Our target was UDP-glucose 6-dehydrogenase from Pseudomonadota, the enzyme that oxidizes UDP-glucose to UDP-glucuronic acid. The site was a patch made mostly of loops and helices.

Here is the target sequence, which may be just one domain: MNYQQKNKLVQFIKHYFGEDLRGKTFALWGLAFKPNTDDMREASSRVLMEALWAAGASVQAYDPEAMNETQRIYGDRDDLKLMGTKEAALKGADALVICTEWQNFRAPDFDVIKGALKQPVIFDGRNLYDPERLQNRGFTYYAIGRGASVQPVI

And here is the starting design, a 65-residue minibinder: SIIDEIFDIISELFDYIDRLEAEGKEENKEIIKELYQLVFYYLQILIELGDEDAKDYLIYYFFDQ

Structure prediction before any mutation:
């Protein structure tokens, strides 16, 4: 697994928000390496969170299974909050970042996402959504491997 | 709204499916099937209520393999 691909989400985030992320909070859906495990040993979420923290950002995260393992790895941090639901992780965040393709994340209520985020921006490391649908709903959507980062049509 | 409440139900069903799949137990397979049947039912209600995304979700989960 190539280091450039693991850092692609961070590159997208910095392209949109700038290199200095102090004062920014990111909602993170997915911590585990893959669905159906709590394993984080090779999880892209670790690379992402550590890079966001190094740039001065905070993280609000949810994962169906890996929150206890994340707490064990990172302990108490002022810049990490582990949230009880995926919706709780969205509240007041500047954007949503997706690191694991849990089924829970594939059929969201996009109106809820849009209402909870400060900006309707999604950085999707797992290609869960149709870029054209997100664009038509007013999202800026960055997806790894699809070649299509889209801006709102409105 | 009622649409938001139905999405909350669907979200809880998928959360339970994800947790049961992570357990990896053979005995959970029938429960998971029943949970997907409930997801199908609630997506149909969302379609009847005019939600823009519910049809695509139903096709994704139950017709596009």
């Amino acid at each position: 697994m190539n280091y450039q691909q693991k850092n692609k989400l961070v590159q997208f985030i910095k392209h949109y928000f700038g290199e200095d992320l102090r004062g920014k909070t990111f909602a993170l859906w997915g911590l585990a390496f893959k669905p159906n495990t709590d394993d984080m040993r090779e999880a892209s979420s670790r690379v992402l969170m550590e890079a966001l923290w190094a740039a001065g950002a905070s993280v609000q995260a949810y994962d169906p299974e890996a929150m206890n393992e994340t707490q064990r790895i990172y302990g108490d941090r002022d810049d990490l909050k582990l949230m009880g639901t995926k919706e709780a992780a969205l509240k007041g965040a500047d954007a949503l970042v997706i690191c694991t393709e849990w089924q829970n994340f594939r059929a969201p209520d996009f109106d809820v996402i849009k209402g909870a985020l400060k900006q309707p921006v999604i950085f999707d490391g797992r290609n869960l959504y149709d870029p054209e649908r997100l664009q038509n709903r007013g999202f800026t959507y960055y997806a790894i491997g699809r070649g299509a980062s889209v801006q709102p049509v409105i | 709204s009622i649409i938001d409440e139905i999405f909350d139900i669907i979200s809880e069903l998928f959360d339970y499916i994800d947790r049961l799949e992570a357990e990896g137990k053979e005995e959970n397979k029938e429960i998971i099937k029943e949970l997907y049947q409930l997801v199908f039912y609630y997506l149909q209600i969302l379609i009847e209520l005019g939600d823009e995304d519910a049809k695509d979700y139903l096709i994704y989960y139950f017709f596009d393999q």

The binder's first helix ran from target residues P64 and E65, past Q103 and N104, to P108 and D109. Its third helix lay along the target's R106 to P108 and reached R133 and R137. Every structure and binding outcome here was computed, and none was measured. Each design was built on the best one so far, the current lead, and compared with it.

## Design 1: Y61F

The Y61F variant was predicted to bind far more strongly, and became the current lead. On helix 3, the tyrosine had hydrogen-bonded to the side chain and backbone of target Q103 and leaned on R106. Phenylalanine gave up those bonds, kept R106 and added A107. Meanwhile, binder Y36 gained a hydrogen bond to target Q103, and binder S11 gained one to target E87. Perhaps removing the hydroxyl let the ring settle while another tyrosine took over Q103.

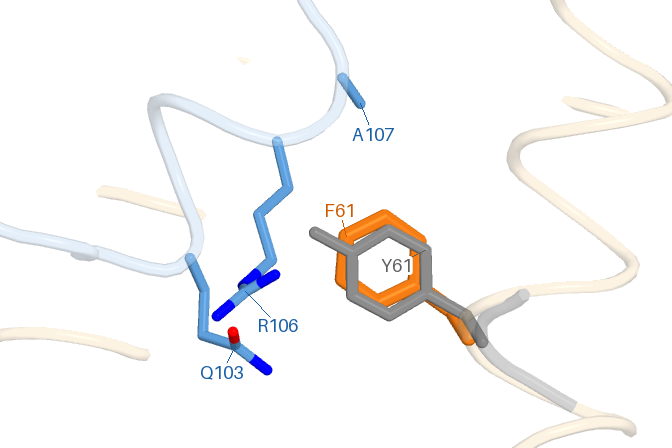
Y61F beside target Q103, R106 and A107, with the old side chain gray, the new one orange and target residues blue. Only one of the repeated predictions is pictured each time, with dashes for its possible hydrogen bonds; the text counts only contacts that most of the models share.

## Design 2: R19E

Think of R19E as a large downgrade to predicted binding. The helix 1 arginine had rested against target P64 and E65 and hydrogen-bonded to the P64 backbone. With glutamate, the binder could not be placed reliably. An acid cannot donate that bond, and was probably repelled by E65.

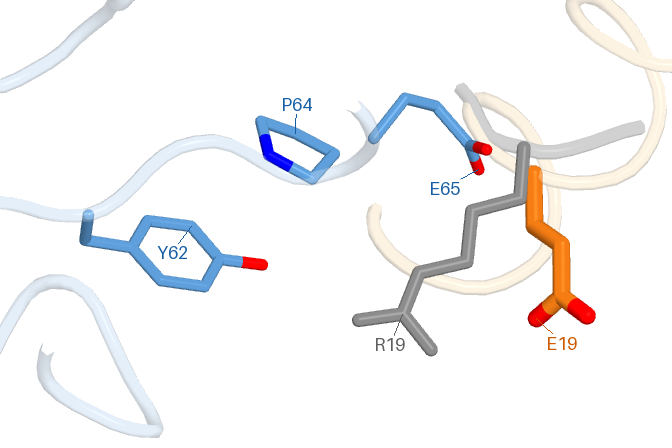
R19E with target Y62, P64 and E65.

## Design 3: A22S

Versus the current lead, A22S was modelled as about an equally good binder, and was not kept. Alanine and serine both touched target N36 and E65 from helix 1. These polar neighbors apparently tolerated a hydroxyl without rewarding it.

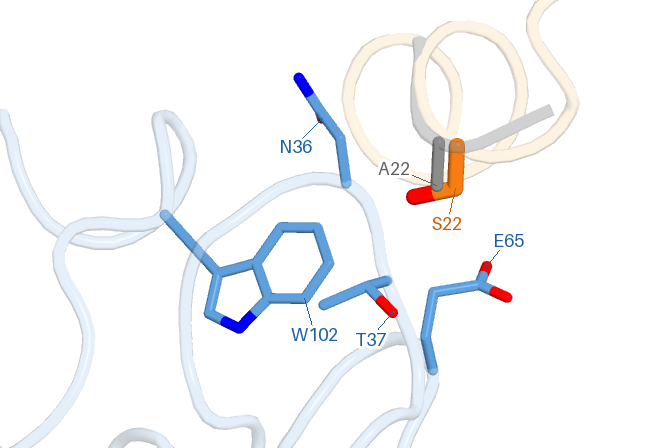
A22S among target N36, T37, E65 and W102.

## Design 4: D56H

For D56H, the computed verdict was an improved binder, and the swap was carried forward. The helix 3 aspartate had formed a salt bridge with target R133. Histidine stayed against that arginine and hydrogen-bonded to it instead, while binder F61 lost contact with target A107. A polar ring may have suited arginine's flat guanidinium group, especially with binder D53 already supplying a countercharge.

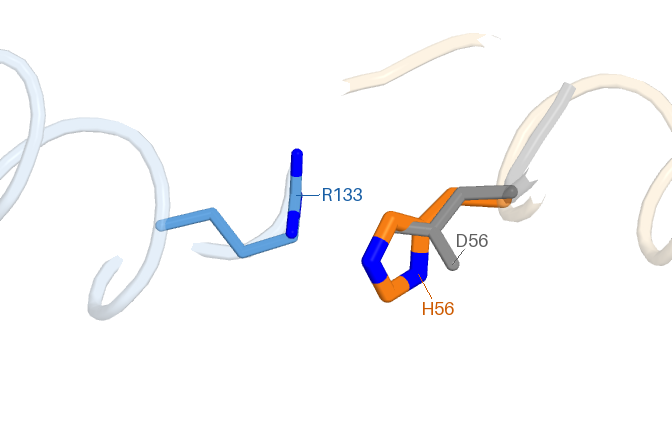
D56H next to target R133.

## Design 5: Y36W

Next came Y36W, and the predicted call was sharply reduced binding. On helix 2, tyrosine had hydrogen-bonded to target Q103, whereas tryptophan merely lay against it. Binder S11 also lost its bond to target E87, and binder Y57 and F61 lost their packing against target P108 and Q103, respectively. The bulkier ring may have nudged the wider interface out of position.

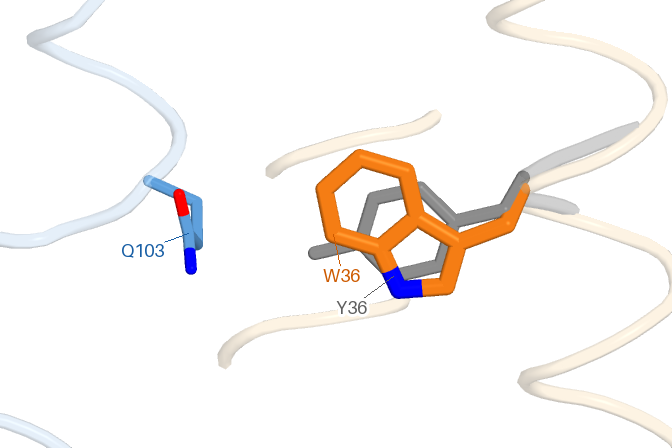
Y36W next to target Q103.

## Design 6: D15Y and D53S

The variant with D15Y and D53S was expected to bind far less strongly, and gave no dependable bound structure. Binder D15, on helix 1, had hydrogen-bonded to target Y62, and binder D53, on helix 3, had made salt bridges with target R133 and R137. Added bulk at one position, lost charge at the other, or both could have been responsible.

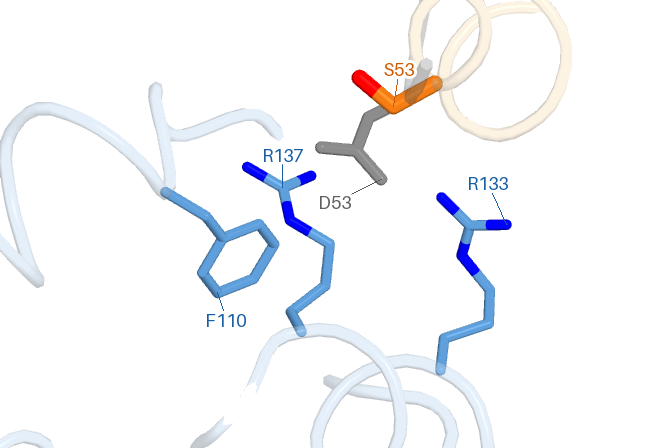
D53S with target F110, R133 and R137, the variant overlaid on the earlier design's pose.

## Design 7: D53E

Think of D53E as a predicted downgrade to binding. Glutamate preserved both salt bridges to target R133 and R137 and added packing against F110 and R137, while binder F61 regained target A107. Those contacts did not explain the decline, though a longer, more flexible side chain can cost more to hold still.

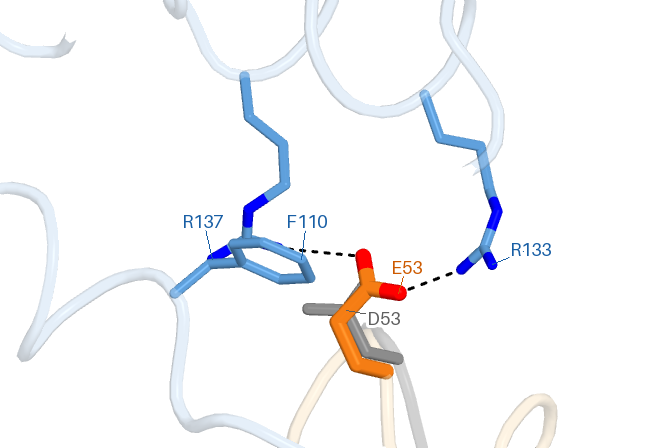
D53E among target F110, R133 and R137.

## Design 8: Y36F and Y60F

Versus the current lead, the variant with Y36F and Y60F was modelled as much the weaker binder. Position 36 lost its hydrogen bond to target Q103 and now only grazed it. Position 60, on helix 3, still lay against target R106 but no longer bonded to it. Binder F61 also came away from Q103. At least one hydroxyl seemed to matter, but the pair could not tell us which.

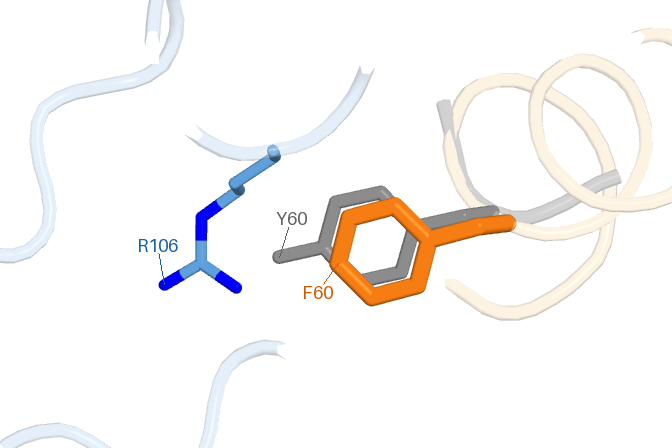
Y60F next to target R106.

## Design 9: F14E

For F14E, the computed verdict was a badly impaired binder, with no trustworthy placement on the target. The helix 1 phenylalanine had covered target Q103 and N104. Even polar residues offer surfaces for a ring to rest on, and glutamate probably lost that fit while bringing a charge that was costly to bury.

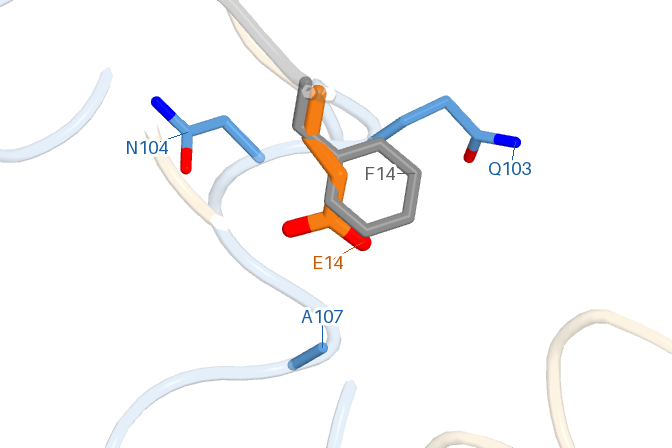
F14E with target Q103, N104 and A107, the variant overlaid on the earlier design's pose.

## Design 10: E21H

Then came E21H, with a predicted call of reduced binding. This helix 1 glutamate had only brushed target N36 and Q103, and histidine brushed N36 alone. Binder F61 also traded target Q103 for A107. Such marginal changes offered no clear explanation.

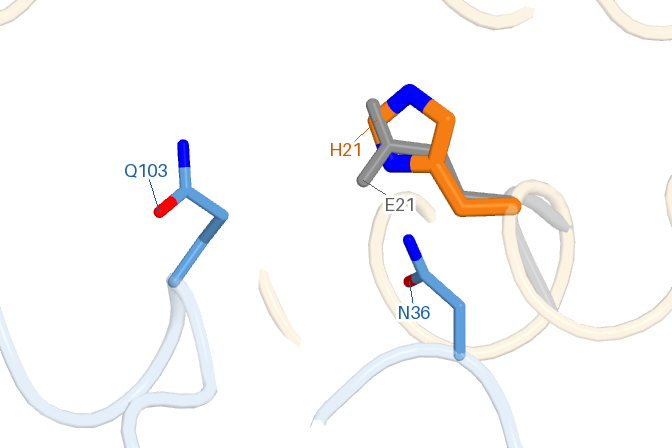
E21H near target N36 and Q103.

## Design 11: E52Y

The E52Y variant was predicted to bind less strongly. From the loop before helix 3, glutamate had made a salt bridge with target R137, and tyrosine replaced it with simple packing. Binder R19 and F61 picked up contacts with target E65 and A107, respectively, but these apparently did not repay the lost charge pairing.

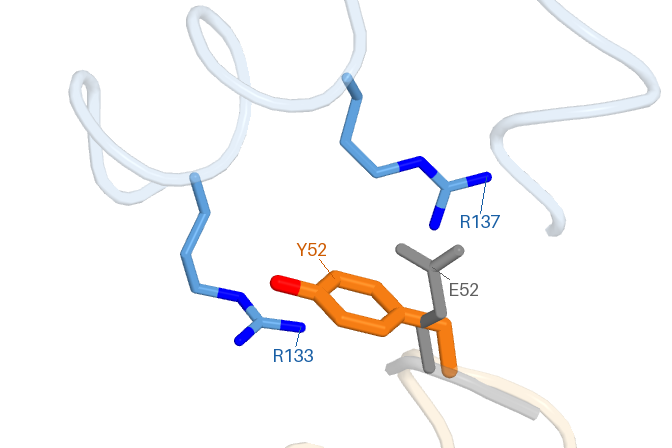
E52Y near target R133 and R137.

## Design 12: Y57W

Think of Y57W as a major downgrade to modelled binding. The helix 3 tyrosine had sat against target A107 and P108 and hydrogen-bonded to the P108 backbone. Tryptophan kept the packing and reached F110, but bonded to the R106 backbone instead. Elsewhere, binder D53 gained contact with target F110, binder S11 lost its bond to target E87, and binder F61 left target Q103. The larger ring and relocated bond may have shifted how the binder sat.

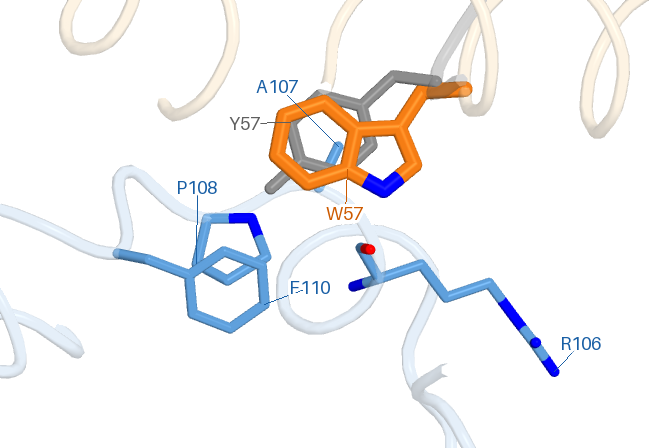
Y57W among target R106, A107, P108 and F110.

## Design 13: D18L

Versus the current lead, D18L was predicted to be by far the weaker binder, and its position on the target became uncertain. From helix 1, aspartate had nestled among target P64, W102 and Q103 and hydrogen-bonded to the backbone of Q103 and N104. Leucine is not much larger, but would presumably have left those backbone groups without a partner.

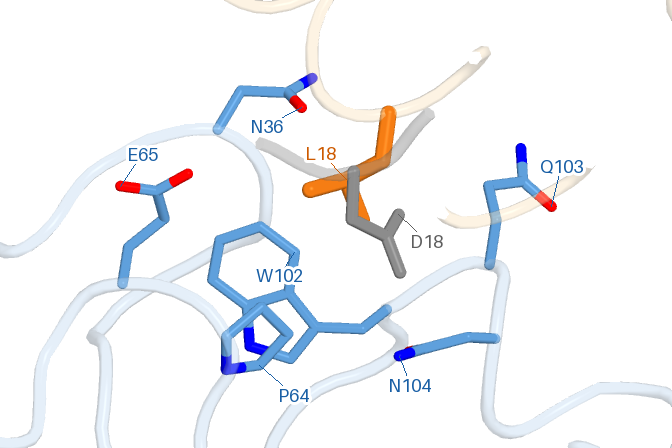
D18L with target P64, W102, Q103, N104 and their neighbors.

## Design 14: F14T and F61L

For F14T together with F61L, the computed verdict was a severely impaired binder, without a convincing complex. Binder F14 had lain against target Q103 and N104, and binder F61 against target Q103 and R106. Smaller side chains probably left gaps around Q103, although neither swap could be blamed individually.

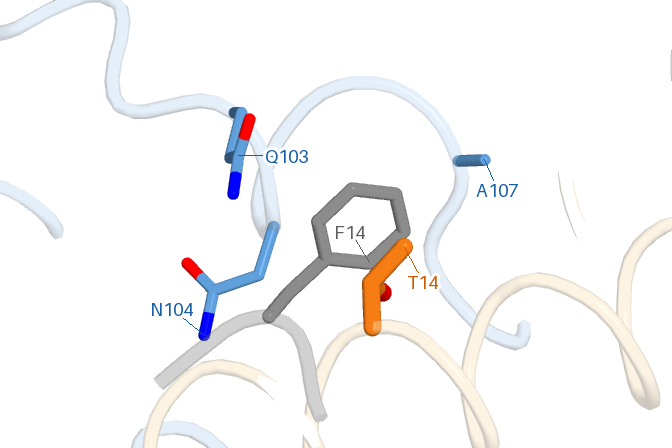
F14T near target Q103, N104 and A107.

## Design 15: F7Y and D8L

With F7Y and D8L, both on helix 1, the predicted call was enhanced binding, and the pair joined the current lead. Tyrosine touched target P108 and D109 just as phenylalanine had. Binder D8 had held a negative charge close to target E87, whereas leucine packed against that residue. Binder D4 also gained contact with target V112. Relief of charge repulsion was a plausible reason, but neither swap was tested alone.

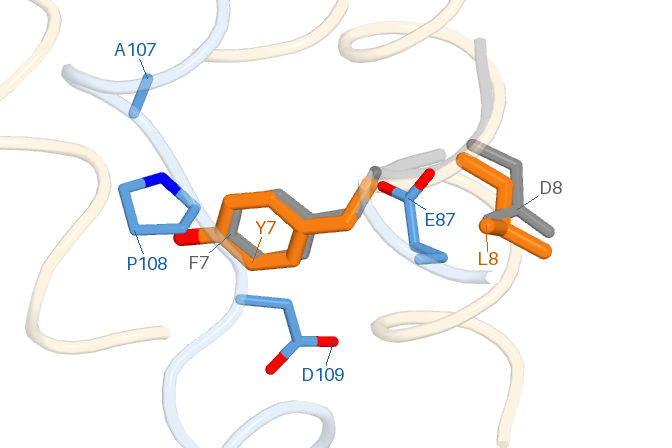
F7Y and D8L with target E87, A107, P108 and D109.

## Design 16: Y57F

The Y57F variant was expected to bind far less strongly, and no reliable binding arrangement emerged. Tyrosine had rested along target R106, A107 and P108, with a hydrogen bond to the P108 backbone. Phenylalanine lacks only the hydroxyl. Together with Y57W, this suggested that the position needed a donor in just the place where tyrosine held one.

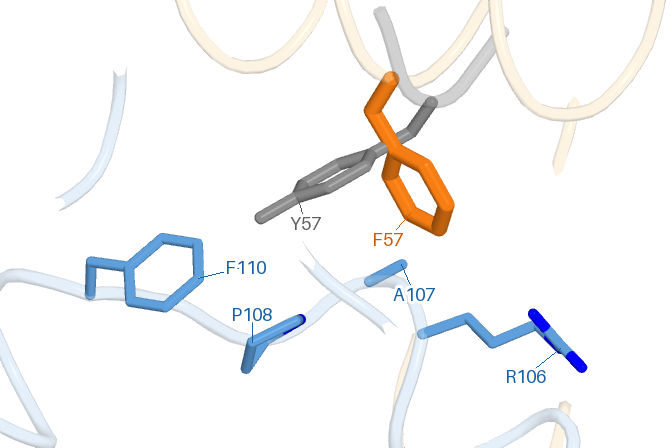
Y57F with target R106, A107, P108 and F110, the variant overlaid on the earlier design's pose.

## What the predictions favored

The best overall was design 15, carrying F7Y, D8L, D56H and Y61F. It was predicted to bind far better than the start, with a confidently modelled interface.

Here is its sequence: SIIDEIYLIISELFDYIDRLEAEGKEENKEIIKELYQLVFYYLQILIELGDEDAKHYLIYFFFDQ

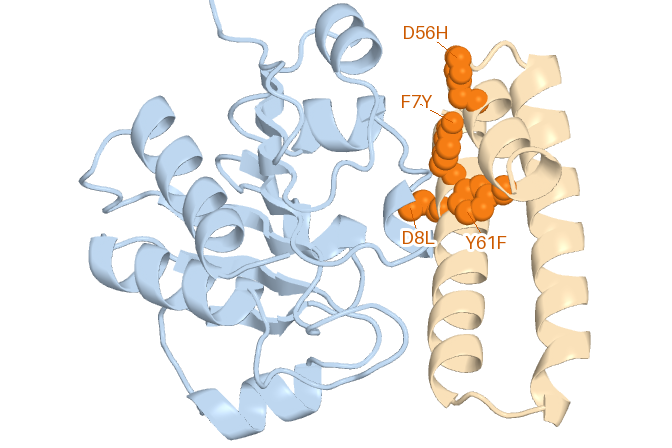
The whole final complex, with the target pale blue, the binder pale orange and side chains that differ from the start as orange spheres.

So what did this target want? Along its stretch from W102 to P108, the predictions favored closely fitted rings and well-placed hydrogen bonds. On the binder, that meant phenylalanine at 14 and 61, aspartate at 18 and tyrosine at 57, the last two bonding to target backbone. Tyrosines at 36 and 60 were also favored, although 60 was changed only as part of a pair.

Around that core, the predictions favored attention to charge. Binder R19 suited the neighborhood of target P64 and E65. Facing target R133 and R137, the preferred binder residues were aspartate at 53, histidine at 56 and glutamate at 52, though the salt bridge from 52 did not appear in the final model. Binder Y7 and L8 were favored together, and D15 kept its bond to target Y62 but was never varied alone. Position 22 accepted alanine or serine.

The predictions argued against acids at binder positions 14 and 19, leucine at 18, histidine at 21, tryptophan at 36 or 57, and a longer acid at 53. They also favored judging each tyrosine by its surroundings, since removing the hydroxyl greatly helped modelled binding at position 61 and greatly hurt it at 57.